Target, the bacterial UPF0102 protein DRQ17_01990: MVHAPYTGGHSDLSPKYRDIGEKTAVDFLLKKGYKILEKNFRFGKLEVDIIALKNDTIVFVEVKRREKSDFGSPEEFVDARKQRRVMKVAKFYMSRNGLFDTHHVRFDVISITGEEILHIEGAYREH

Starting nanobody, numbered sequentially along its chain: QVQLQESGGGLVQAGGSLRLSCAASGRTFDLGNLGWFRQAPGKEREFVAAVMLYLNSTYNADSVKGRFTISRDNAKNTVSLQMNSLKPEDTAVYYCAASFFASDSEEDYDYWGQGTQVTVSS

A model of the two together, with the target as the first chain:
């Protein structure tokens, strides 16, 4: 459990299932050459599953586990309200760490269905 | 594979200071976090302090706040733990540990050193 404010966190949900999906996503991102900065990062009531880095881009990742056969619906992964919440965390994180002048921001989704992993880079963006 | 090597442990009188060092070698490219845990006799291993390597930011357990300072040697994958105002209750085996992301939970750390003994006498 990460106890430090703003630099780490822990899950209050049933940790077994959440941690399994997030560990799978971390391993997947590492294999794709990402660095991982945070897992389960919290800012107040807001949470982002993974904050990662590739090149000059800080990537805010939401991890979704799906039941089998749920295909053709990528927009259902992160609704508009959750998108705004993640963007709020991103603004805080970038500002606190002085990253706005040196890094880009990207919002991704990783969807896990059984053993299948779908990584949607830039799944949504600030309008 | 990552190897972690601690140094700097020993015997010190209460109120004294000691500096531990940890060097990481091997496949260190993906490491995100390097830090220290400790285990006193008869107690569970507990988090002490760590450095987020990319951001070069630090965080500490409440029990050592104000007395211990972790820092990174920019020349190498090395972190040091400066321990001031030592108390007999700080007596423990200190372990260097590494993980892919920031955490104060030992379950999130994938690599561990062999430990170095710190003994604080009255």
């Amino acid at each position: 459990m990460v106890h430090a404010p703003y630099t780490g966190g822990h899950s209050d949900l049933s940790p077994k299932y959440r941690d399994i999906g997030e560990k799978t996503a971390v391993d997947f991102l590492l294999k794709k050459g990402y660095k991982i900065l945070e897992k389960n990062f919290r800012f107040g009531k807001l949470e982002v599953d993974i904050i990662a880095l590739k090149n000059d881009t800080i990537v805010f990742v939401e991890v979704k586990r799906r039941e089998k056969s749920d295909f053709g619906s990528p927009e259902e992964f992160v609704d508009a309200r959750k998108q705004r919440r993640v963007m709020k965390v991103a603004k805080f994180y970038m500002s606190r760490n002085g990253l706005f002048d040196t890094h880009h921001v990207r919002f991704d989704v990783i969807s896990i269905t059984g053993e299948e992993i779908l990584h949607i880079e830039g799944a949504y963006r600030e309008h | 594979q990552v190897q972690l090597q601690e140094s700097g442990g020993g015997l010190v009188q209460a109120g004294g200071s000691l500096r531990l060092s940890c060097a990481a070698s091997g496949r260190t490219f993906d490491l995100g976090n390097l830090g220290w845990f400790r285990q006193a006799p008869g107690k569970e291993r507990e988090f002490v302090a760590a450095v987020m390597l990319y951001l070069n930011s630090t965080y500490n357990a409440d029990s050592v706040k104000g007395r211990f300072t972790i820092s990174r040697d920019n020349a190498k994958n090395t972190v040091s733990l400066q321990m001031n105002s030592l108390k007999p209750e700080d007596t423990a085996v200190y372990y260097c540990a590494a993980s892919f992301f920031a955490s104060d939970s030992e379950e999130d750390y994938d690599y561990w050193g062999q430990g170095t003994q710190v003994t604080v006498s009255s």

All structures and binding effects here are computed, and it would take experiments to confirm them.

## Step 1: L31→V and F101→W

In the starting nanobody, L31 in CDR1 has no stable contact with the target, while F101 in CDR3 rests against target I36 and K39. With both mutations, predicted binding is stronger, and this design becomes the template, the best so far and the base for further mutations.

W101 keeps both contacts and adds target K16, Y17 and E38. The pose shifts, bringing binder M52 onto target L37. V31 makes no lasting contact, so the larger ring is the likelier cause, though neither mutation is tested alone.

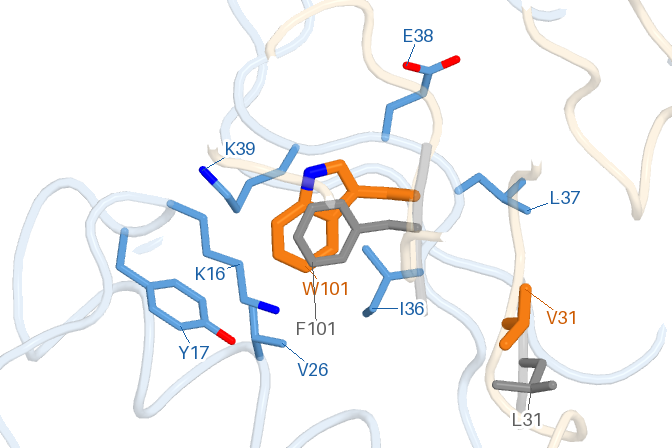
F101→W and L31→V, with old side chains gray, new ones orange, and target residues including K16, Y17, I36, E38 and K39 blue. These views use one predicted model apiece and draw its polar contacts as dashes; the discussion ignores those that don't recur across predictions.

## Step 2: F29→W, L55→M and W101→E

Binder F29 hydrogen-bonds through its backbone to target K35, L55 in CDR2 touches target N97 and L99, and W101 covers the patch around target Y17 and I36. Computed binding goes down sharply, and the template stays.

The variant cannot be placed reliably on the target. Replacing a broad ring with a carboxylate near target E38 is a plausible cause, but the other mutations may contribute.

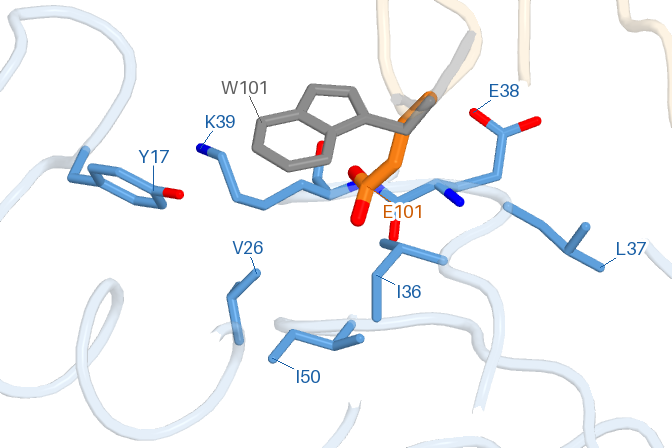
W101→E laid onto the template's pose, near target Y17, I36, E38 and K39.

## Step 3: Y54→F and D108→Q

Y54 in CDR2 lies against target L37, L53 and H103 and hydrogen-bonds to that histidine. D108 in CDR3 only grazes target K16. The variant is a much poorer predicted binder and is dropped.

No dependable pose emerges. Phenylalanine lacks the hydroxyl for the H103 bond, and glutamine removes a negative charge near K16, so either loss could matter.

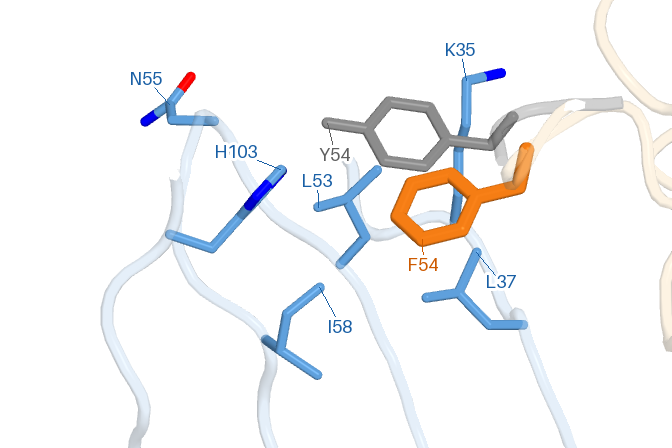
Y54→F laid onto the template's pose, beside target L37, L53 and H103.

## Step 4: L55→W and E107→W

Binder L55 sits on target N97 and L99, and E107 in CDR3 brushes target P15 and K16. The pair scores far below the template and is not kept.

W55 adds target L37, I58 and H103 and a hydrogen bond to Y93, while W107 settles on P15. Binder Y54, however, stops packing against H103. The bulky W55 may crowd its neighbour, and more contacts need not mean a better fit.

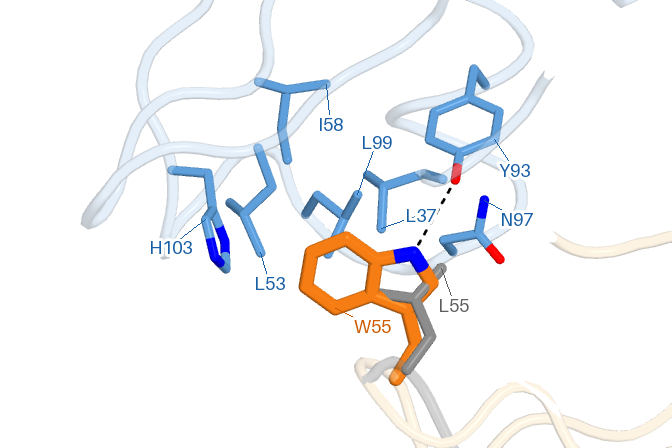
L55→W among target L37, I58, Y93, N97, L99 and H103.

## Step 5: Y54→F and A102→V

Binder Y54 contacts target L37, L53 and H103, and A102 in CDR3 shares a backbone-to-backbone hydrogen bond with target L37. Predicted binding is much weaker, so the template stands.

In a shifted pose, F54 touches target K35 and L37, and binder S57 hydrogen-bonds to target N97. V102 meets target E38 and F41, its backbone now bonding to E38. Losing the H103 bond, disturbing the backbone pairing with a branched valine, or both could explain the drop.

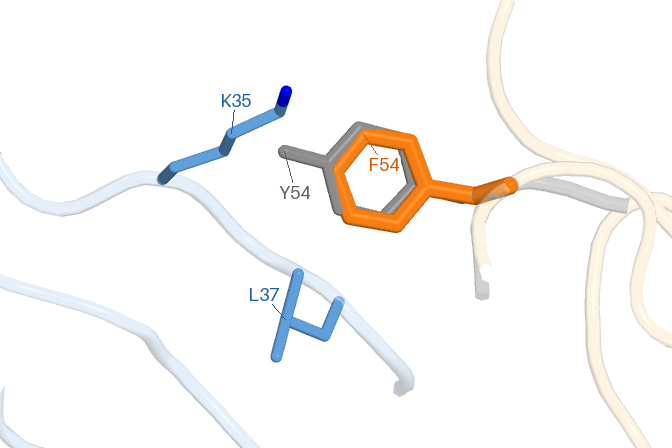
Y54→F by target K35 and L37, with the old binder laid onto the new pose.

## Step 6: F100→L and A102→R

In CDR3, F100 leans on target L30, and A102 pairs with the backbone of target L37. Computed binding goes up, and both mutations enter the template.

L100 still touches L30. R102 preserves the backbone bond, lies along target E38 and forms a salt bridge with it. That added interaction probably outweighs any repulsion from nearby target R96, although the leucine's share is unknown.

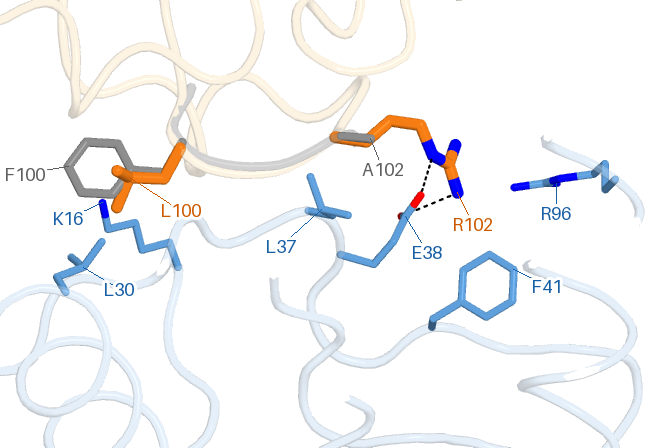
A102→R and F100→L with target L30, L37, E38 and R96.

## Step 7: M52→R and R102→S

M52 in CDR2 rests on target L37, and binder R102 holds the salt bridge to target E38. This design scores below the template and is set aside.

R52 takes over the salt bridge but gives up the L37 contact. S102 keeps the backbone pairing and adds hydrogen bonds to E38 and the L37 backbone. Since E38 remains engaged, the lost nonpolar cover on L37 is a likely cost.

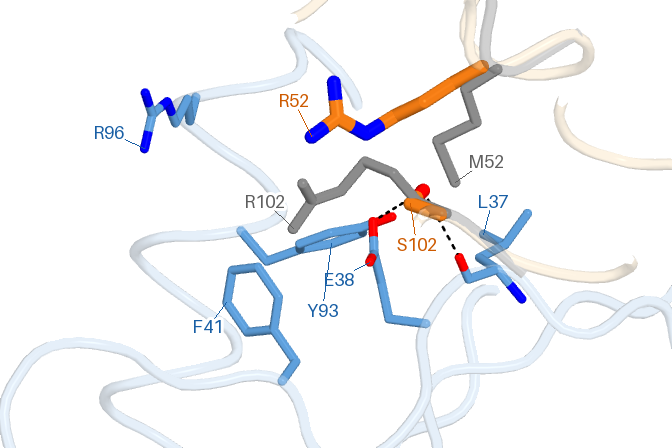
R102→S and M52→R near target L37, E38, Y93 and R96.

## Step 8: F29→Y and E107→V

Binder F29 meets target K35 through both packing and a backbone hydrogen bond, and E107 now rests on target P15. Predicted binding is about the same, and the template is unchanged.

Y29 and V107 reproduce those contacts, which suggests that neither an added hydroxyl at 29 nor the charge at 107 matters much.

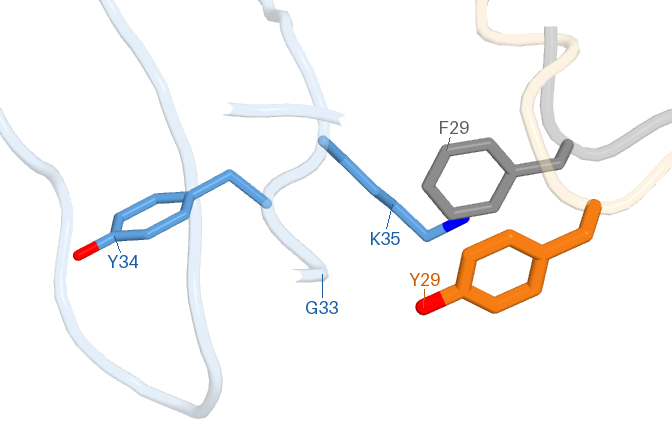
F29→Y beside target G33, Y34 and K35.

## Step 9: L55→N and R102→N

Binder L55 touches target N97 and L99, while R102 engages target L37 and E38. Computed binding goes down steeply, and neither asparagine is retained.

The variant's position on the target is uncertain. A polar amide probably suits the surface at L99 poorly, and N102 cannot form a salt bridge, but the two effects cannot be separated.

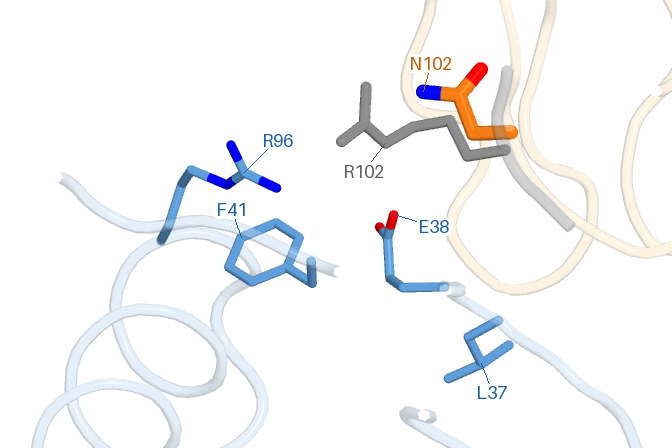
R102→N laid onto the template's pose, near target L37, E38, F41 and R96.

## Step 10: F29→S, L55→I and R102→S

Binder F29 contacts target K35, L55 contacts target N97 and L99, and R102 pairs with target L37 and E38. The variant scores about level with the template, which stays in place.

S29 lets go of the target, and S102 trades the salt bridge for a hydrogen bond. Binder Y54 moves from target H103 toward K35, and W101 exchanges target E38 for L37. Meanwhile I55 adds L37, and binder S57 hydrogen-bonds to N97. Gains and losses may cancel.

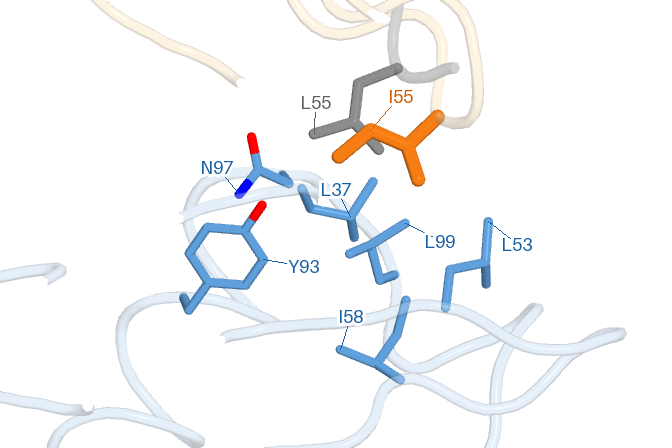
L55→I among target L37, Y93, N97 and L99.

## Step 11: D30→G, L55→I and L100→Y

Binder D30 in CDR1 has no persistent contact, L55 lies on target N97 and L99, and L100 touches target L30. The result is a better predicted binder and becomes the template.

G30 grazes target L30, and Y100 rests against it. As in step 10, I55 reaches target L37, binder S57 bonds to N97, and Y54 meets target K35. Y54 loses its L37 contact and H103 bond, and binder F29 loses its backbone bond. The repeat suggests that isoleucine rearranges CDR2, but any of the three mutations may supply the gain.

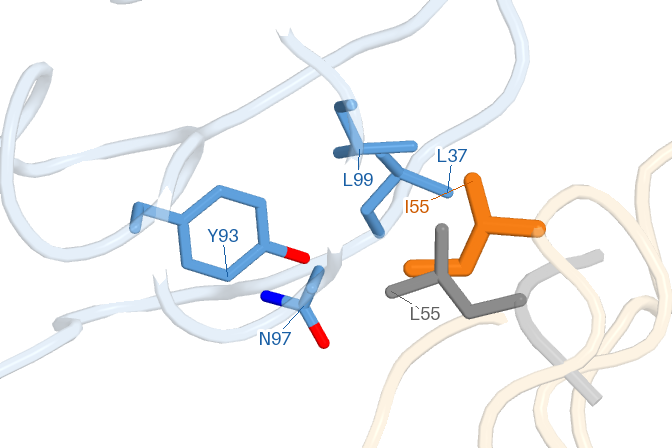
L55→I against target L37, Y93, N97 and L99.

## Step 12: Y54→I and D108→S

Binder Y54 now lies along target K35, and D108 is just within reach of target K16. Predicted binding is weaker, so neither mutation is carried forward.

I54 touches target K35 and L53, and S108 stays marginal. Binder E107 settles on target P15, while F29 comes off K35. An aromatic ring may cover the lysine's carbon chain better than isoleucine does, though the contacts give no clear answer.

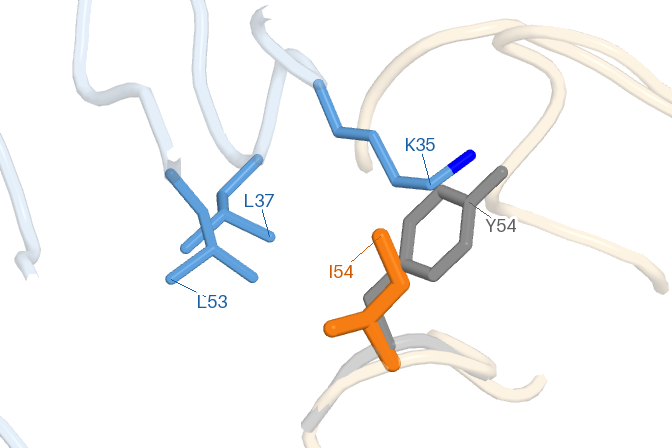
Y54→I beside target K35, L37 and L53.

## Step 13: Y54→N and D108→E

The same binder residues change, Y54 on target K35 and D108 at the edge of target K16. This variant scores far below the template and is discarded.

There is no trustworthy pose to inspect. Because E108 keeps the charge at a peripheral site, suspicion falls mainly on the small, polar N54.

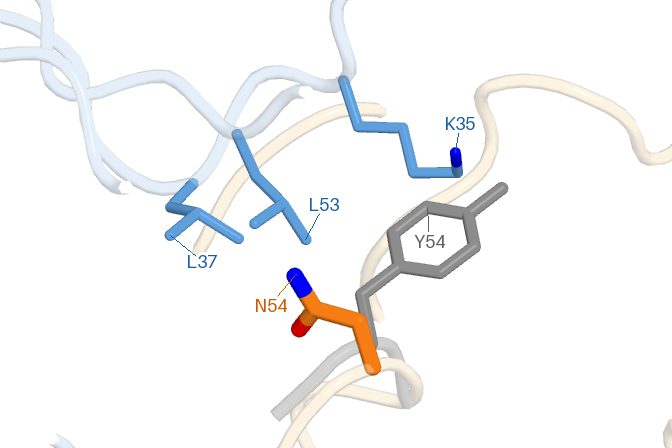
Y54→N laid onto the template's pose, by target K35, L37 and L53.

## Step 14: Y54→F and E107→L

Binder Y54 rests on target K35, and E107 lightly touches target P15 and K16. Computed binding hardly moves, and the template is kept.

F54 contacts target K35 and L37, and L107 sits on P15. Unlike in steps 3 and 5, the template has no H103 hydrogen bond to lose, which may be why the ring alone now suffices. The accompanying mutations also differ, however.

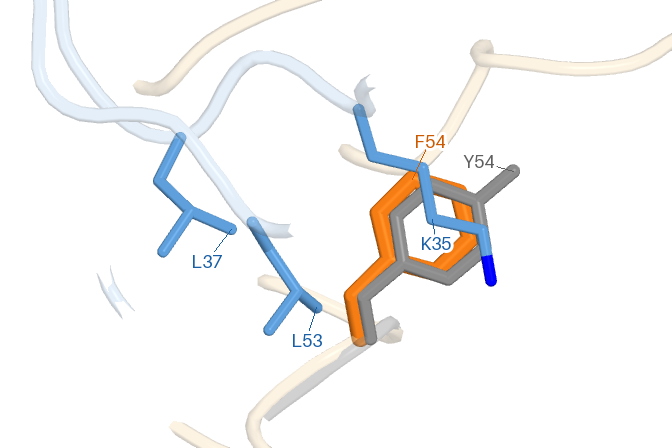
Y54→F next to target K35, L37 and L53.

## Step 15: M52→I and Y100→L

Binder M52 covers target L37, and Y100 covers target L30. The variant is a poorer predicted binder and is not adopted.

Both new side chains only skim the target. Binder F29 also leaves target G33 and K35, although Y54 regains L37. Looser packing is the likely cause. Leucine at 100 did rest on L30 in step 6, so its fit seems to depend on the surrounding residues.

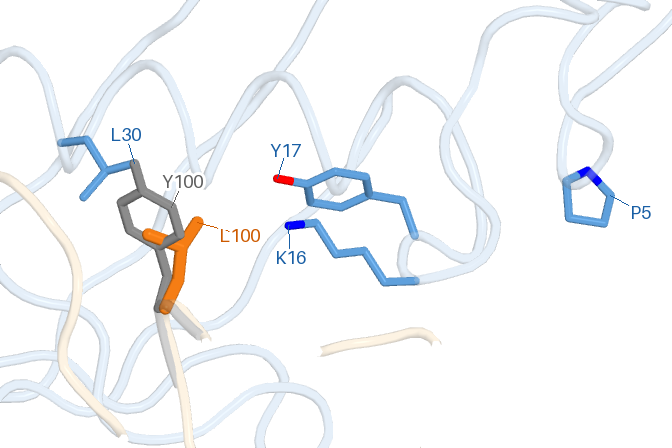
Y100→L near target K16, Y17 and L30.

## Step 16: Y54→N, I55→F and D110→Q

Binder Y54 touches target K35, I55 fits against target L37, N97 and L99, and D110 in CDR3 forms a salt bridge with target K16. Predicted binding is far weaker, leaving the template as it is.

The pose shifts. N54 hydrogen-bonds to K35 and touches target L37 and L53, F55 loses N97, and Q110 has no stable partner. Binder F29, M52 and S57 lose their holds on K35, L37 and N97, respectively. A disrupted CDR2 and the missing salt bridge may both contribute.

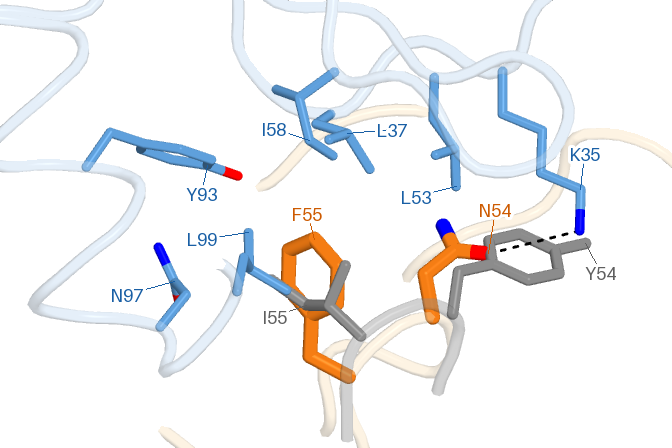
I55→F and Y54→N among target K35, L37, L53, N97 and L99.

## Step 17: Y54→G, D110→E and Y111→N

Binder Y54 lies on target K35, D110 pairs with target K16, and Y111 in CDR3 has no regular contact. Computed binding goes down, and the mutations are dropped.

E110 keeps the salt bridge, and N111 remains uninvolved. G54 scarcely reaches the target, and binder F29 slips off target G33 and K35, though W101 gains target V26. The missing ring at 54 is the simplest explanation.

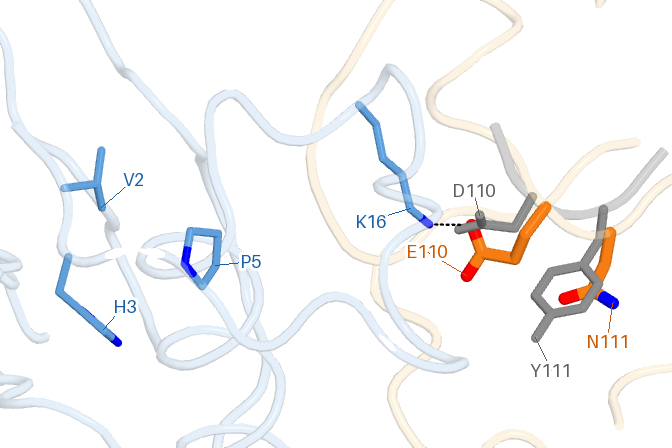
D110→E and Y111→N with target V2, H3, P5 and K16.

## What the target wants

The best design is the template from step 11, which scores far above the start and has a confidently predicted interface. It carries D30→G, L31→V, L55→I, F100→Y, F101→W and A102→R.

Final sequence: QVQLQESGGGLVQAGGSLRLSCAASGRTFGVGNLGWFRQAPGKEREFVAAVMLYINSTYNADSVKGRFTISRDNAKNTVSLQMNSLKPEDTAVYYCAASYWRSDSEEDYDYWGQGTQVTVSS

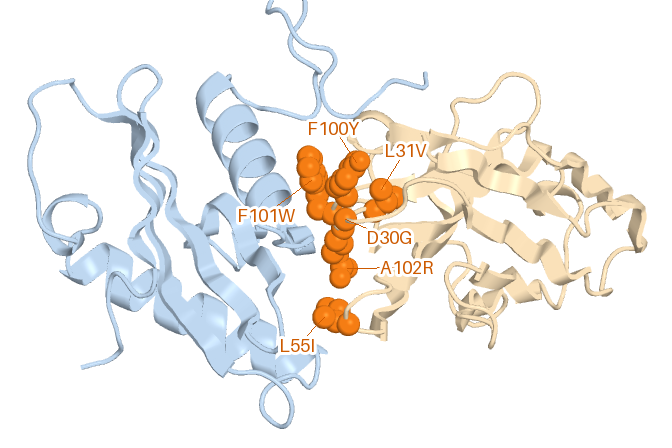
The final complex, with the target pale blue, the binder pale orange and side chains that differ from the start as orange spheres.

The predictions favor a binder that grips the target strand from K35 to K39 with CDR2 and CDR3. Since mutations always come in groups, each preference is an inference.

In CDR3, they favor tryptophan at 101, spanning target K16, Y17, I36, E38 and K39, and a large side chain such as tyrosine at 100 against target L30. Position 102 does best keeping its backbone bond to target L37. Arginine suits the neighbouring E38, although the final model shows packing there without the earlier salt bridge. An acidic residue at 110 complements target K16.

In CDR2, they favor methionine at 52 on target L37, an aromatic ring at 54 on target K35, and isoleucine at 55 against target L37, N97 and L99, with S57 hydrogen-bonding to N97. Binder positions 29 and 107 appear more tolerant.

The predictions argue against non-aromatic residues at 54, bulky aromatics or asparagine at 55, an acid at 101, and changes that uncover target L37 or break the backbone pairing with it.